# A nanobody against holo-[acyl-carrier-protein] synthase

The target is holo-[acyl-carrier-protein] synthase from Bacillaceae, the enzyme that attaches a phosphopantetheine arm to acyl carrier protein. The site spans helices, strands and a loop, mixing hydrophobic and charged side chains.

Target sequence: MIKGIGVDIIELKRIEKIIQRKPRFLNRILSDAEMTLYNQLPSSKRKIEFLAGRFAAKEAYSKAEGTGIGVHHSFQSIEILRGASGQPLIYREGKLKENVHLSISHSEAYAIAQVVIEHSLQ

Starting nanobody sequence: EVQLLESGGGEVQPGGSLRLSCAASGFTLSEWAMHWYRQAPGKQREWVSTIYSNGITIYAESVKGRFTISRDNAKNTLYLQMSSLRAEDTAVYYCARYDWDRPGGKVWGQGTLVTVKP

Folding the sequences together gives this model.
């Protein structure tokens, strides 16, 4: 049973320009662990895709929960890591959200993320 | 109330090893991401490693291959096994958990000092 759905789309050039003007934006979106993953990427193109995808995913998650990102909730508190099979997993405040399904895709110009939240069986 | 208590720091020779412990109370440690940070004299606190609820671990590049984060769920305790220690590893080491209601977004322990003698 679906509890909520959220989607977000972001222009890669917008992310690139924000980083150039406000380099602290990167630290506001990514946790320390996510930053380490970001820094390991081989090119600025891949880094922009990564950040845009994470930003879109965190926005989509907030929409699916019906909560906004605000003073009491930071983008860093929503973390996306890869599981053993390579699938994206969402952690909220360090807790794995097993009832949350995430897909991220991008083109040359955009990143899009969709989140589906199922009702918890527990 | 959430409390974190680090221990296991001390003096060690370059190339040596130490294991740090962080006893947690007031919450179930295995349900949360747990972090190690460190602060060298005169520097800002820097992230070292994180272990997530499902056991995934991530390390800062400066410690990858030398440090191992782990936990003992029965003892509600987080560990940092440090090996091949270098002078630049000298710092106060802190464990932390996310707590976005707090200033800085984390609850911290008191820290434990590790000194790597030149």
């Amino acid at each position: 049973m679906i509890k909520g759905i959220g989607v977000d789309i972001i222009e890669l050039k917008r992310i690139e320009k924000i980083i150039q003007r406000k380099p602290r934006f990167l630290n506001r979106i990514l946790s320390d662990a996510e930053m380490t993953l970001y820094n390991q990427l081989p090119s600025s193109k891949r880094k922009i895709e990564f950040l845009a995808g994470r930003f879109a995913a965190k926005e989509a998650y907030s929409k699916a929960e019906g909560t906004g990102i605000g003073v009491h909730h930071s983008f860093q508190s929503i973390e996306i890591l890869r599981g053993a099979s390579g699938q994206p997993l969402i952690y909220r405040e360090g807790k794995l959200k097993e009832n949350v399904h995430l897909s991220i895709s991008h083109s040359e110009a955009y990143a899009i993320a969709q989140v589906v939240i199922e009702h918890s069986l527990q | 109330e959430v409390q974190l208590l680090e221990s296991g720091g001390g003096e060690v020779q370059p190339g040596g090893s130490l294991r740090l412990s962080c006893a947690a109370s007031g919450f179930t440690l295995s349900e949360w991401a747990m972090h190690w940070y460190r602060q060298a004299p005169g520097k800002q606190r820097e992230w070292v490693s994180t272990i997530y609820s499902n056991g995934i671990t991530i390390y800062a590049e400066s410690v990858k291959g030398r440090f191992t984060i782990s936990r003992d769920n029965a003892k509600n305790t987080l560990y940092l096994q440090m090996s091949s220690l270098r002078a630049e590893d000298t710092a106060v080491y802190y464990c932390a958990r996310y707590d976005w209601d707090r200033p800085g977004g984390k609850v911290w322990g008191q820290g434990t000092l590790v000194t790597v003698k030149p």

All structures and effects on binding here are computed, not measured, and may be mistaken. Numbering is sequential along each chain and follows no antibody scheme. Residues belong to the binder unless marked as the target's.

The nanobody's framework meets the helix around target Asp32 and Thr36. Its binding loops, CDR1 to CDR3, reach target Glu79, Leu81, Tyr91 and the loop around target Gly94. Each trial is compared with the reference, the best design so far.

## The CDR2 loop

Trial 1. What does alanine in place of Asn54 do?

Result: The modelled interaction gets much stronger, and this variant becomes the reference. Asn54 lies against target Tyr91 and hydrogen-bonds to it, whereas alanine bonds to it through the backbone. Tyr98 also gains a hydrogen bond to target Glu79. A smaller side chain may let the loops settle more comfortably.

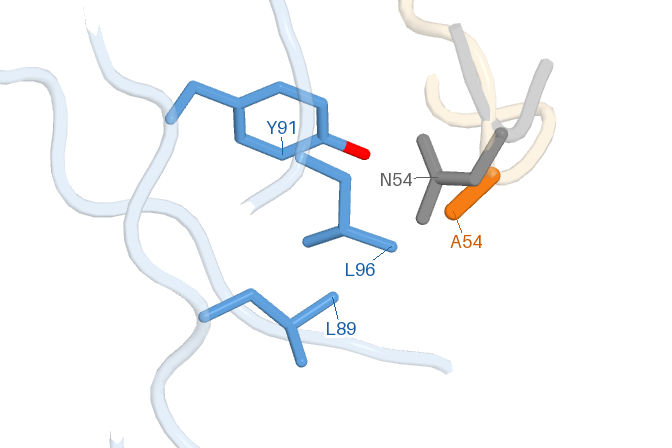
Alanine in place of Asn54 near target Leu89, Tyr91 and Leu96, with the old side chain gray, the new one orange and target residues blue. Dashes in these pictures mark polar contacts in a single prediction; the text goes by what most predictions agree on, which may be fewer bonds.

Trial 2. What follows from tryptophan in place of Tyr52 and threonine in place of Ser53?

Result: The predicted effect is strongly negative. In the reference, Tyr52 nestles among target Ala33, Glu79, Leu81 and Tyr91 and hydrogen-bonds to that glutamate, while Ser53 grazes target Tyr91 and Leu96. The variant cannot be placed reliably. Both edits add bulk, so either could disturb the fit.

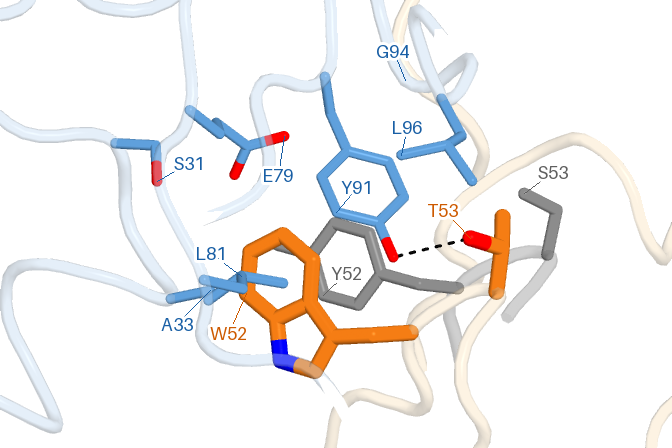
Tryptophan in place of Tyr52 and threonine in place of Ser53, near target Glu79, Leu81 and Tyr91.

Trial 3. How does tyrosine in place of Ser53 fare?

Result: The modelled interaction gets far weaker. Serine's light touch on target Tyr91 and Leu96 gives way to an uncertain binding arrangement, perhaps because there is no room for a ring.

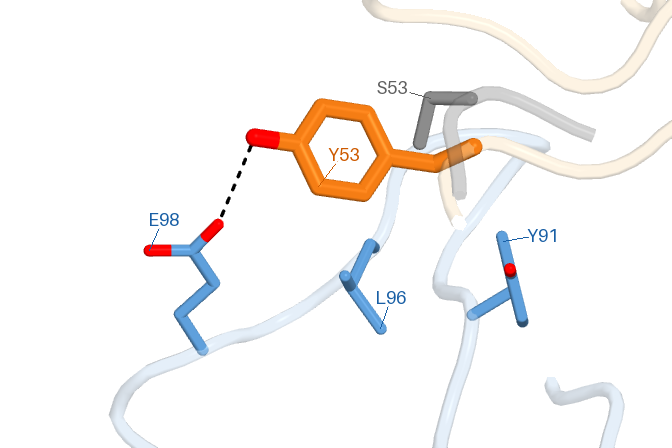
Tyrosine in place of Ser53, near target Tyr91, Leu96 and Glu98.

Trial 4. What about asparagine in place of Tyr52?

Result: This edit has a large negative predicted effect, and no dependable pose emerges. Asparagine can form hydrogen bonds, but probably lacks the length and surface to both reach target Glu79 and cover target Leu81.

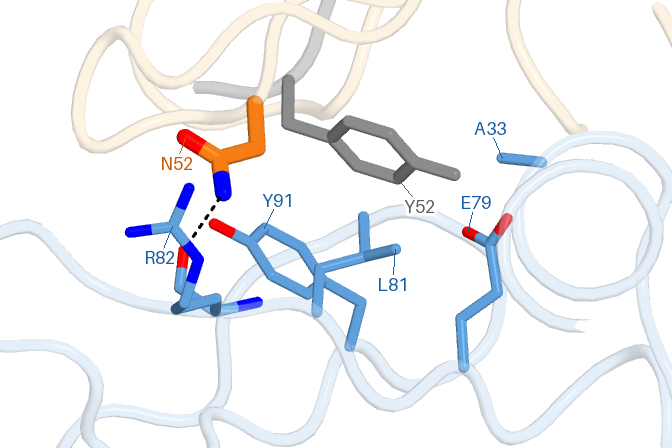
Asparagine in place of Tyr52, near target Glu79, Leu81 and Tyr91.

Trial 5. What happens with phenylalanine in place of Thr50?

Result: The modelled interaction becomes much weaker. Threonine only brushes target Ala33, and with phenylalanine the binder's position is unresolved. Light contact need not mean spare space, and the ring may crowd its neighbours.

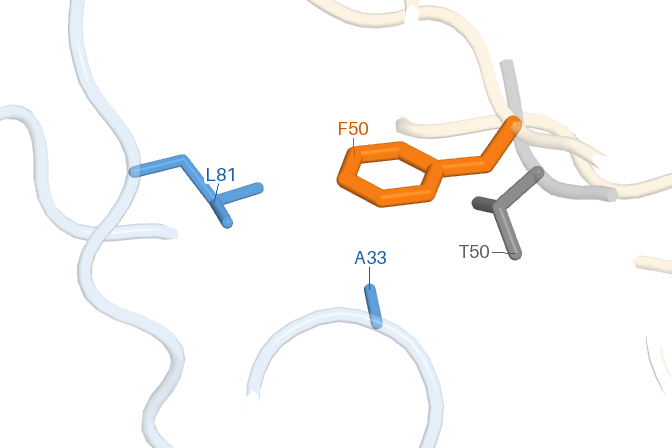
Phenylalanine in place of Thr50, near target Ala33 and Leu81.

## Where CDR2 and CDR3 meet the target

Trial 6. How do histidine in place of Tyr52 and serine in place of Tyr98 affect the design?

Result: Their predicted effect is strongly negative. Both tyrosines touch target Glu79 and hydrogen-bond to it, and the variant has no trustworthy placement. Shorter side chains may leave that acid without partners, though the edits cannot be judged separately.

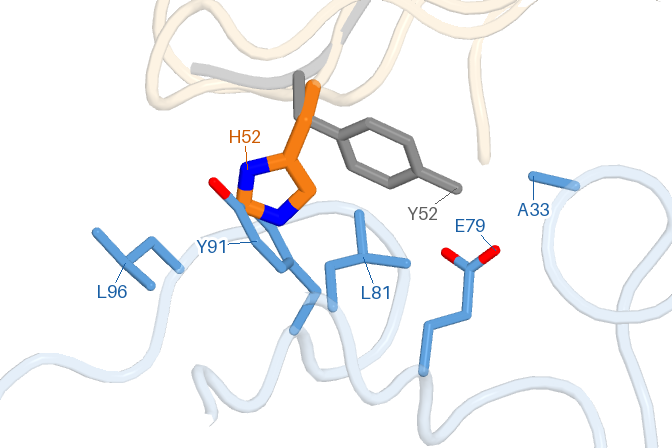
Histidine in place of Tyr52, laid onto the reference pose, near target Glu79, Leu81 and Tyr91.

Trial 7. What comes of arginine in place of Tyr98 with tyrosine in place of Lys106?

Result: A far weaker modelled interaction follows. Tyr98 rests against target Glu79, Glu93 and Gly94, while Lys106 has no lasting contact. Arginine might seem suited to these acids, but the complex is too uncertain to show a salt bridge or implicate either edit.

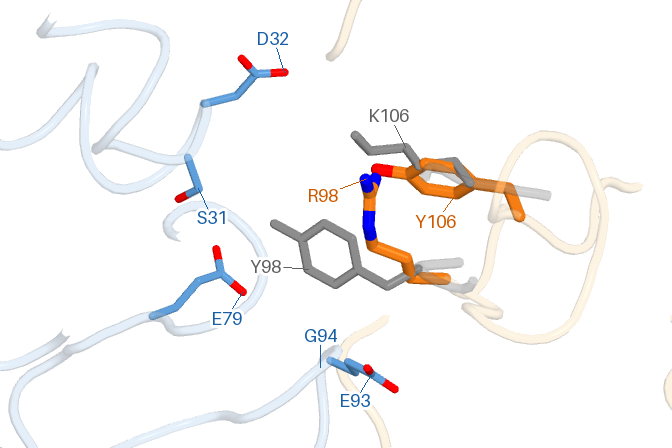
Arginine in place of Tyr98 and tyrosine in place of Lys106, with target Asp32, Glu79 and Glu93.

Trial 8. What does tryptophan in place of Tyr52 do alone?

Result: The predicted effect is large and negative. Tryptophan touches the same target residues as tyrosine and still hydrogen-bonds to target Glu79, so the contacts do not explain the loss.

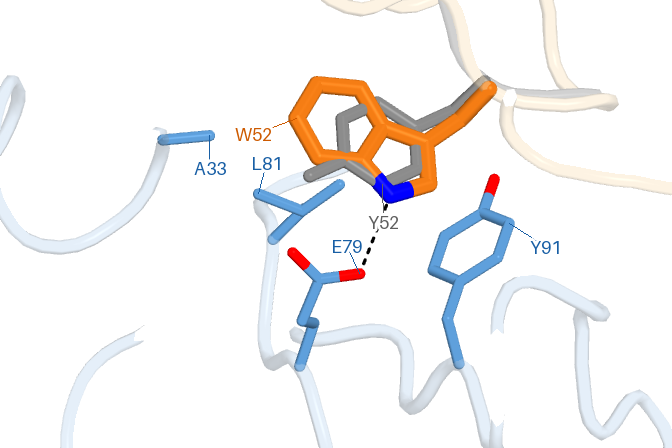
Tryptophan in place of Tyr52, near target Ala33, Glu79, Leu81 and Tyr91.

Trial 9. How does phenylalanine in place of Tyr52 fare with threonine in place of Trp100?

Result: The modelled interaction gets much weaker. Phenylalanine preserves the ring's packing but has no hydroxyl to bond with target Glu79, and Tyr98 loses its bond to that residue too. Trp100 lies against target His73, Gln76, Ser77 and Glu93, while threonine only skims the last. Either change could contribute.

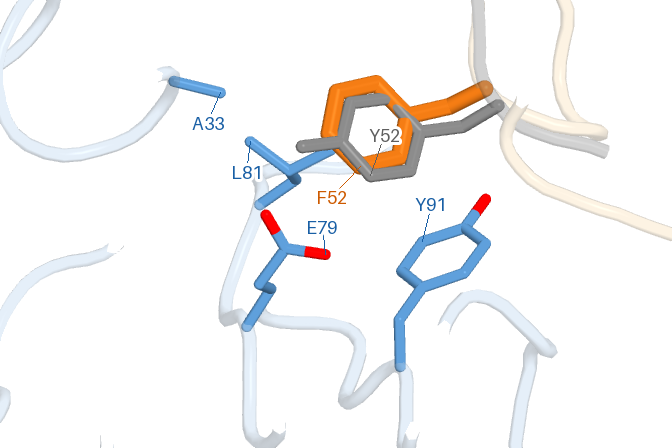
Phenylalanine in place of Tyr52, near target Ala33, Glu79, Leu81 and Tyr91.

Trial 10. What about tyrosine in place of Thr50 and leucine in place of Trp100?

Result: The pair has a strongly negative predicted effect. The pose is unreliable, leaving it unknown whether leucine keeps any of tryptophan's contacts. Trial 5 suggests that a ring at position 50 could be enough to cause the loss.

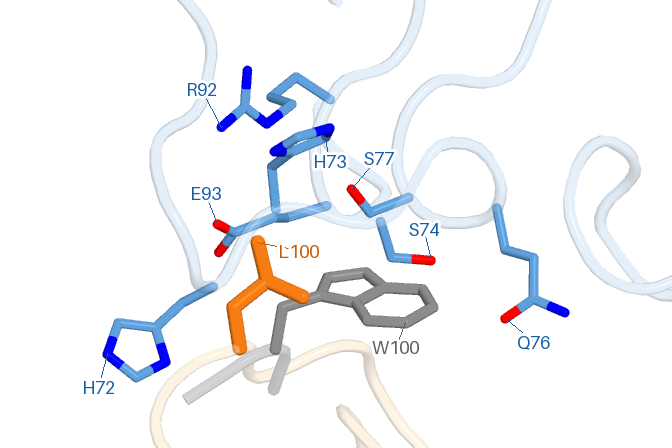
Leucine in place of Trp100, near target His73, Gln76, Ser77 and Glu93.

## Along CDR3

Trial 11. What happens with threonine in place of Gly105?

Result: The modelled interaction gets stronger, and the edit joins Ala54 in the reference. Neither residue contacts the target steadily, so threonine may act by restricting the loop's shape. Ser53 gains backbone and side-chain hydrogen bonding to target Tyr91. Tyr98 gives up its bond and packing with target Glu79 and meets target Ser77, which Trp100 leaves.

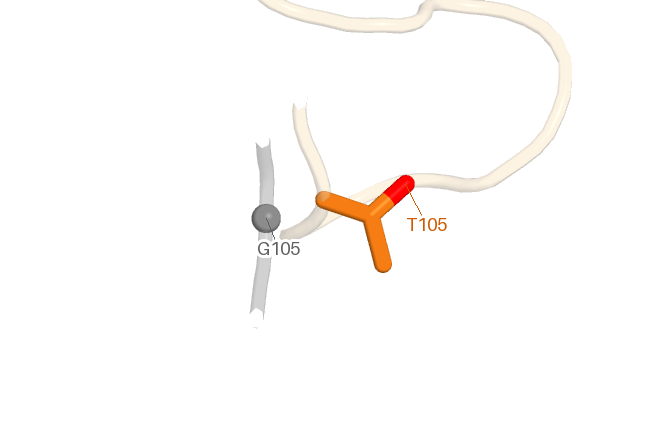
Threonine in place of Gly105, with no target residue near enough to draw.

Trial 12. How does asparagine in place of Tyr98 fare?

Result: The predicted effect is about neutral, and the reference keeps tyrosine. Its packing against target Ser77, Glu93 and Gly94 narrows to target Glu93 alone, where a new hydrogen bond may offset the lost surface.

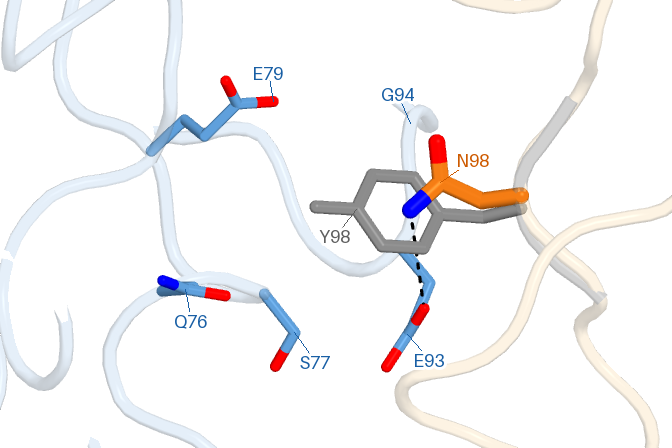
Asparagine in place of Tyr98, near target Ser77, Glu93 and Gly94.

Trial 13. What follows from threonine in place of Trp100 and serine in place of Asp101?

Result: The predicted effect is positive, and both edits enter the reference. Trp100, by now against target Glu93 and Lys95 and bonded to the former's backbone, yields to a threonine that hardly reaches target Glu93. Position 101 has no steady contact either way. Trp32 gains packing on target Gly94 as Tyr98 loses it. These contacts do not clearly explain the gain. Removing a negative charge near an acidic surface might help, but neither edit is tested alone.

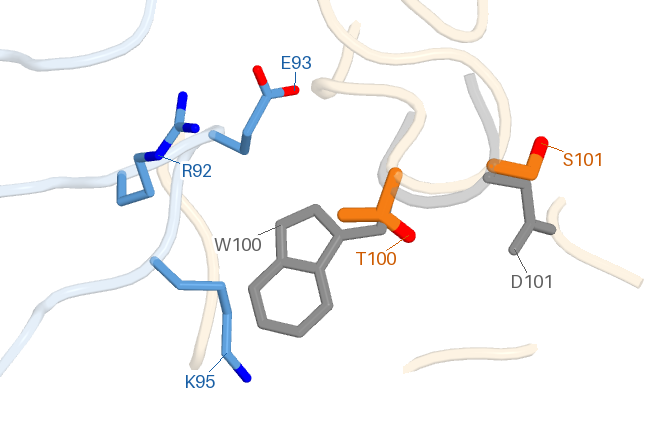
Threonine in place of Trp100 and serine in place of Asp101, near target Arg92, Glu93 and Lys95.

## CDR2 and its neighbouring loops

Trial 14. What does lysine in place of Thr57 do?

Result: The modelled interaction is essentially unchanged, and the reference stands. Neither side chain engages the target consistently, so the added charge probably finds no partner.

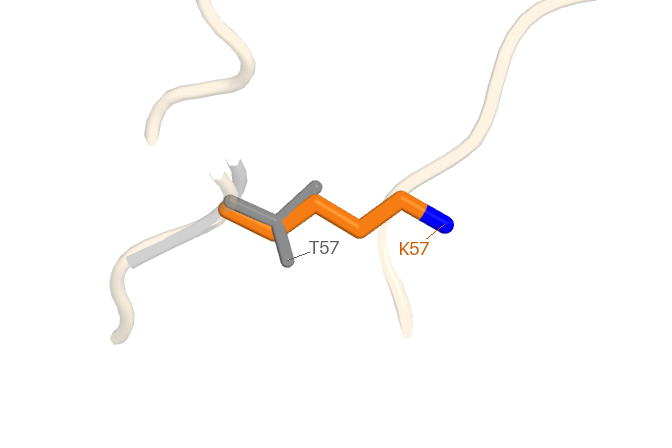
Lysine in place of Thr57, with no target residue within drawing range.

Trial 15. What comes of leucine in place of Tyr52 with phenylalanine in place of Tyr98?

Result: Together they make the modelled interaction far weaker, with no clear binding geometry. Leucine cannot supply Tyr52's hydrogen bond to target Glu79. That seems the likelier cause, since Tyr98, lying against target Ser77 and Glu93, tolerates replacement in trial 12.

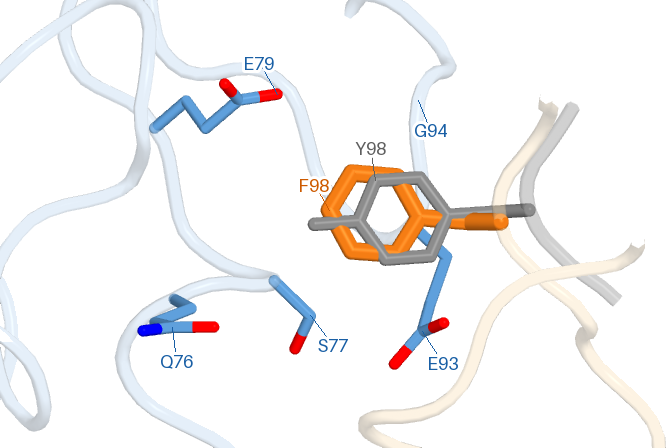
Phenylalanine in place of Tyr98, near target Ser77, Glu79 and Glu93.

Trial 16. What happens with aspartate in place of Tyr52?

Result: The predicted effect is strongly negative. Of tyrosine's partners, aspartate keeps only target Tyr91, now with a hydrogen bond. The binder shifts: Ile58 gains contact with target Leu81 and Tyr98 with target Gly94, but binder Ala33 loses packing on that glycine, Trp47 leaves target Asp32, and Ser53 loses its backbone bond to target Tyr91. Repulsion from target Glu79 may compound the loss of the ring.

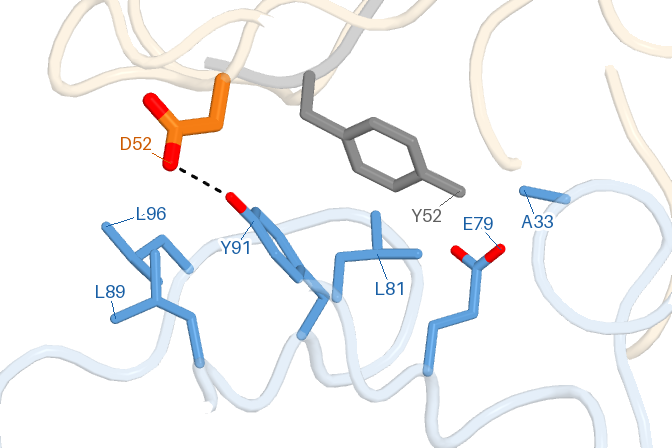
Aspartate in place of Tyr52, near target Glu79, Leu81 and Tyr91.

Trial 17. How do phenylalanine in place of Tyr52 and arginine in place of Tyr98 fare?

Result: The modelled interaction ends up much weaker, and the new contacts cannot be read with confidence. As in trial 9, the hydroxyl facing target Glu79 is gone, although arginine, also present in trial 7, may share responsibility.

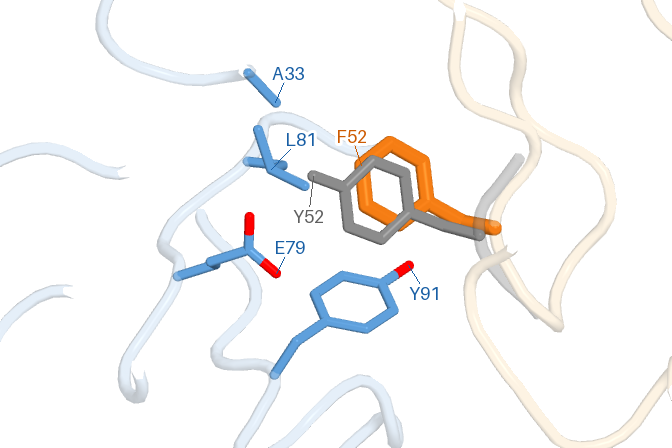
Phenylalanine in place of Tyr52, among target Ala33, Glu79, Leu81 and Tyr91.

Trial 18. What does asparagine in place of Glu31 do in CDR1?

Result: The predicted effect is roughly neutral, so Glu31 stays. Its salt bridge with target Lys95 gives way to faint contact with target Gly94 and Lys95. The bridge may be worth little because water competes for both charges.

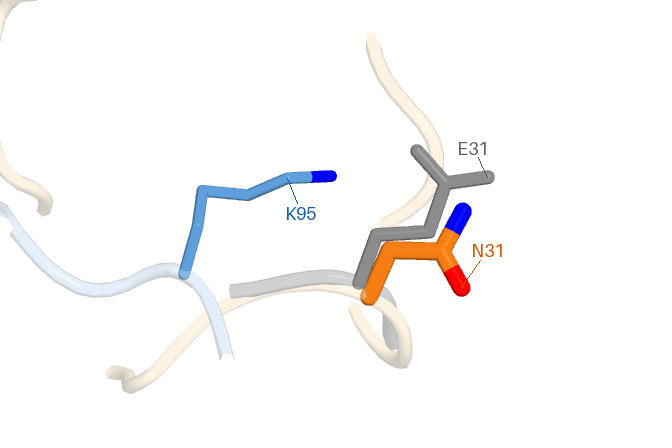
Asparagine in place of Glu31, near target Lys95.

## The whole interface

The best design is the reference set in trial 13, with alanine in place of Asn54, threonine in place of both Trp100 and Gly105, and serine in place of Asp101. Its modelled interaction is much stronger than the starting design's, and its interface is confidently predicted.

Final sequence: EVQLLESGGGEVQPGGSLRLSCAASGFTLSEWAMHWYRQAPGKQREWVSTIYSAGITIYAESVKGRFTISRDNAKNTLYLQMSSLRAEDTAVYYCARYDTSRPGTKVWGQGTLVTVKP

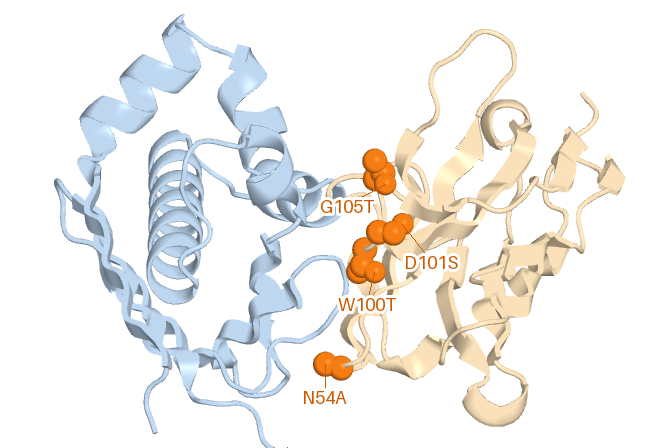
The final complex, with the target pale blue, the binder pale orange and side chains that differ from the start as orange spheres.

Above all, the predictions favor tyrosine at position 52, with its ring against target Leu81 and Tyr91 and its hydroxyl bonded to target Glu79. Around it they favor small residues: Thr50, and Ser53 and Ala54, which both hydrogen-bond to target Tyr91.

Other contacts support the interface but go untested. Trp32 and the backbone of binder Ala33 hold target Gly94, hydrophobic Trp47 and Ile58 cover the helix around target Thr36, and polar Tyr37 and Glu61 bond to target Asp32 and Gln40, respectively.

In CDR3, the predictions favor Thr105 and the pairing of Thr100 with Ser101, and they accept tyrosine or asparagine at position 98 beside target Glu93. They argue against aromatic bulk at positions 50 and 53, and against replacing Tyr52, even with another ring.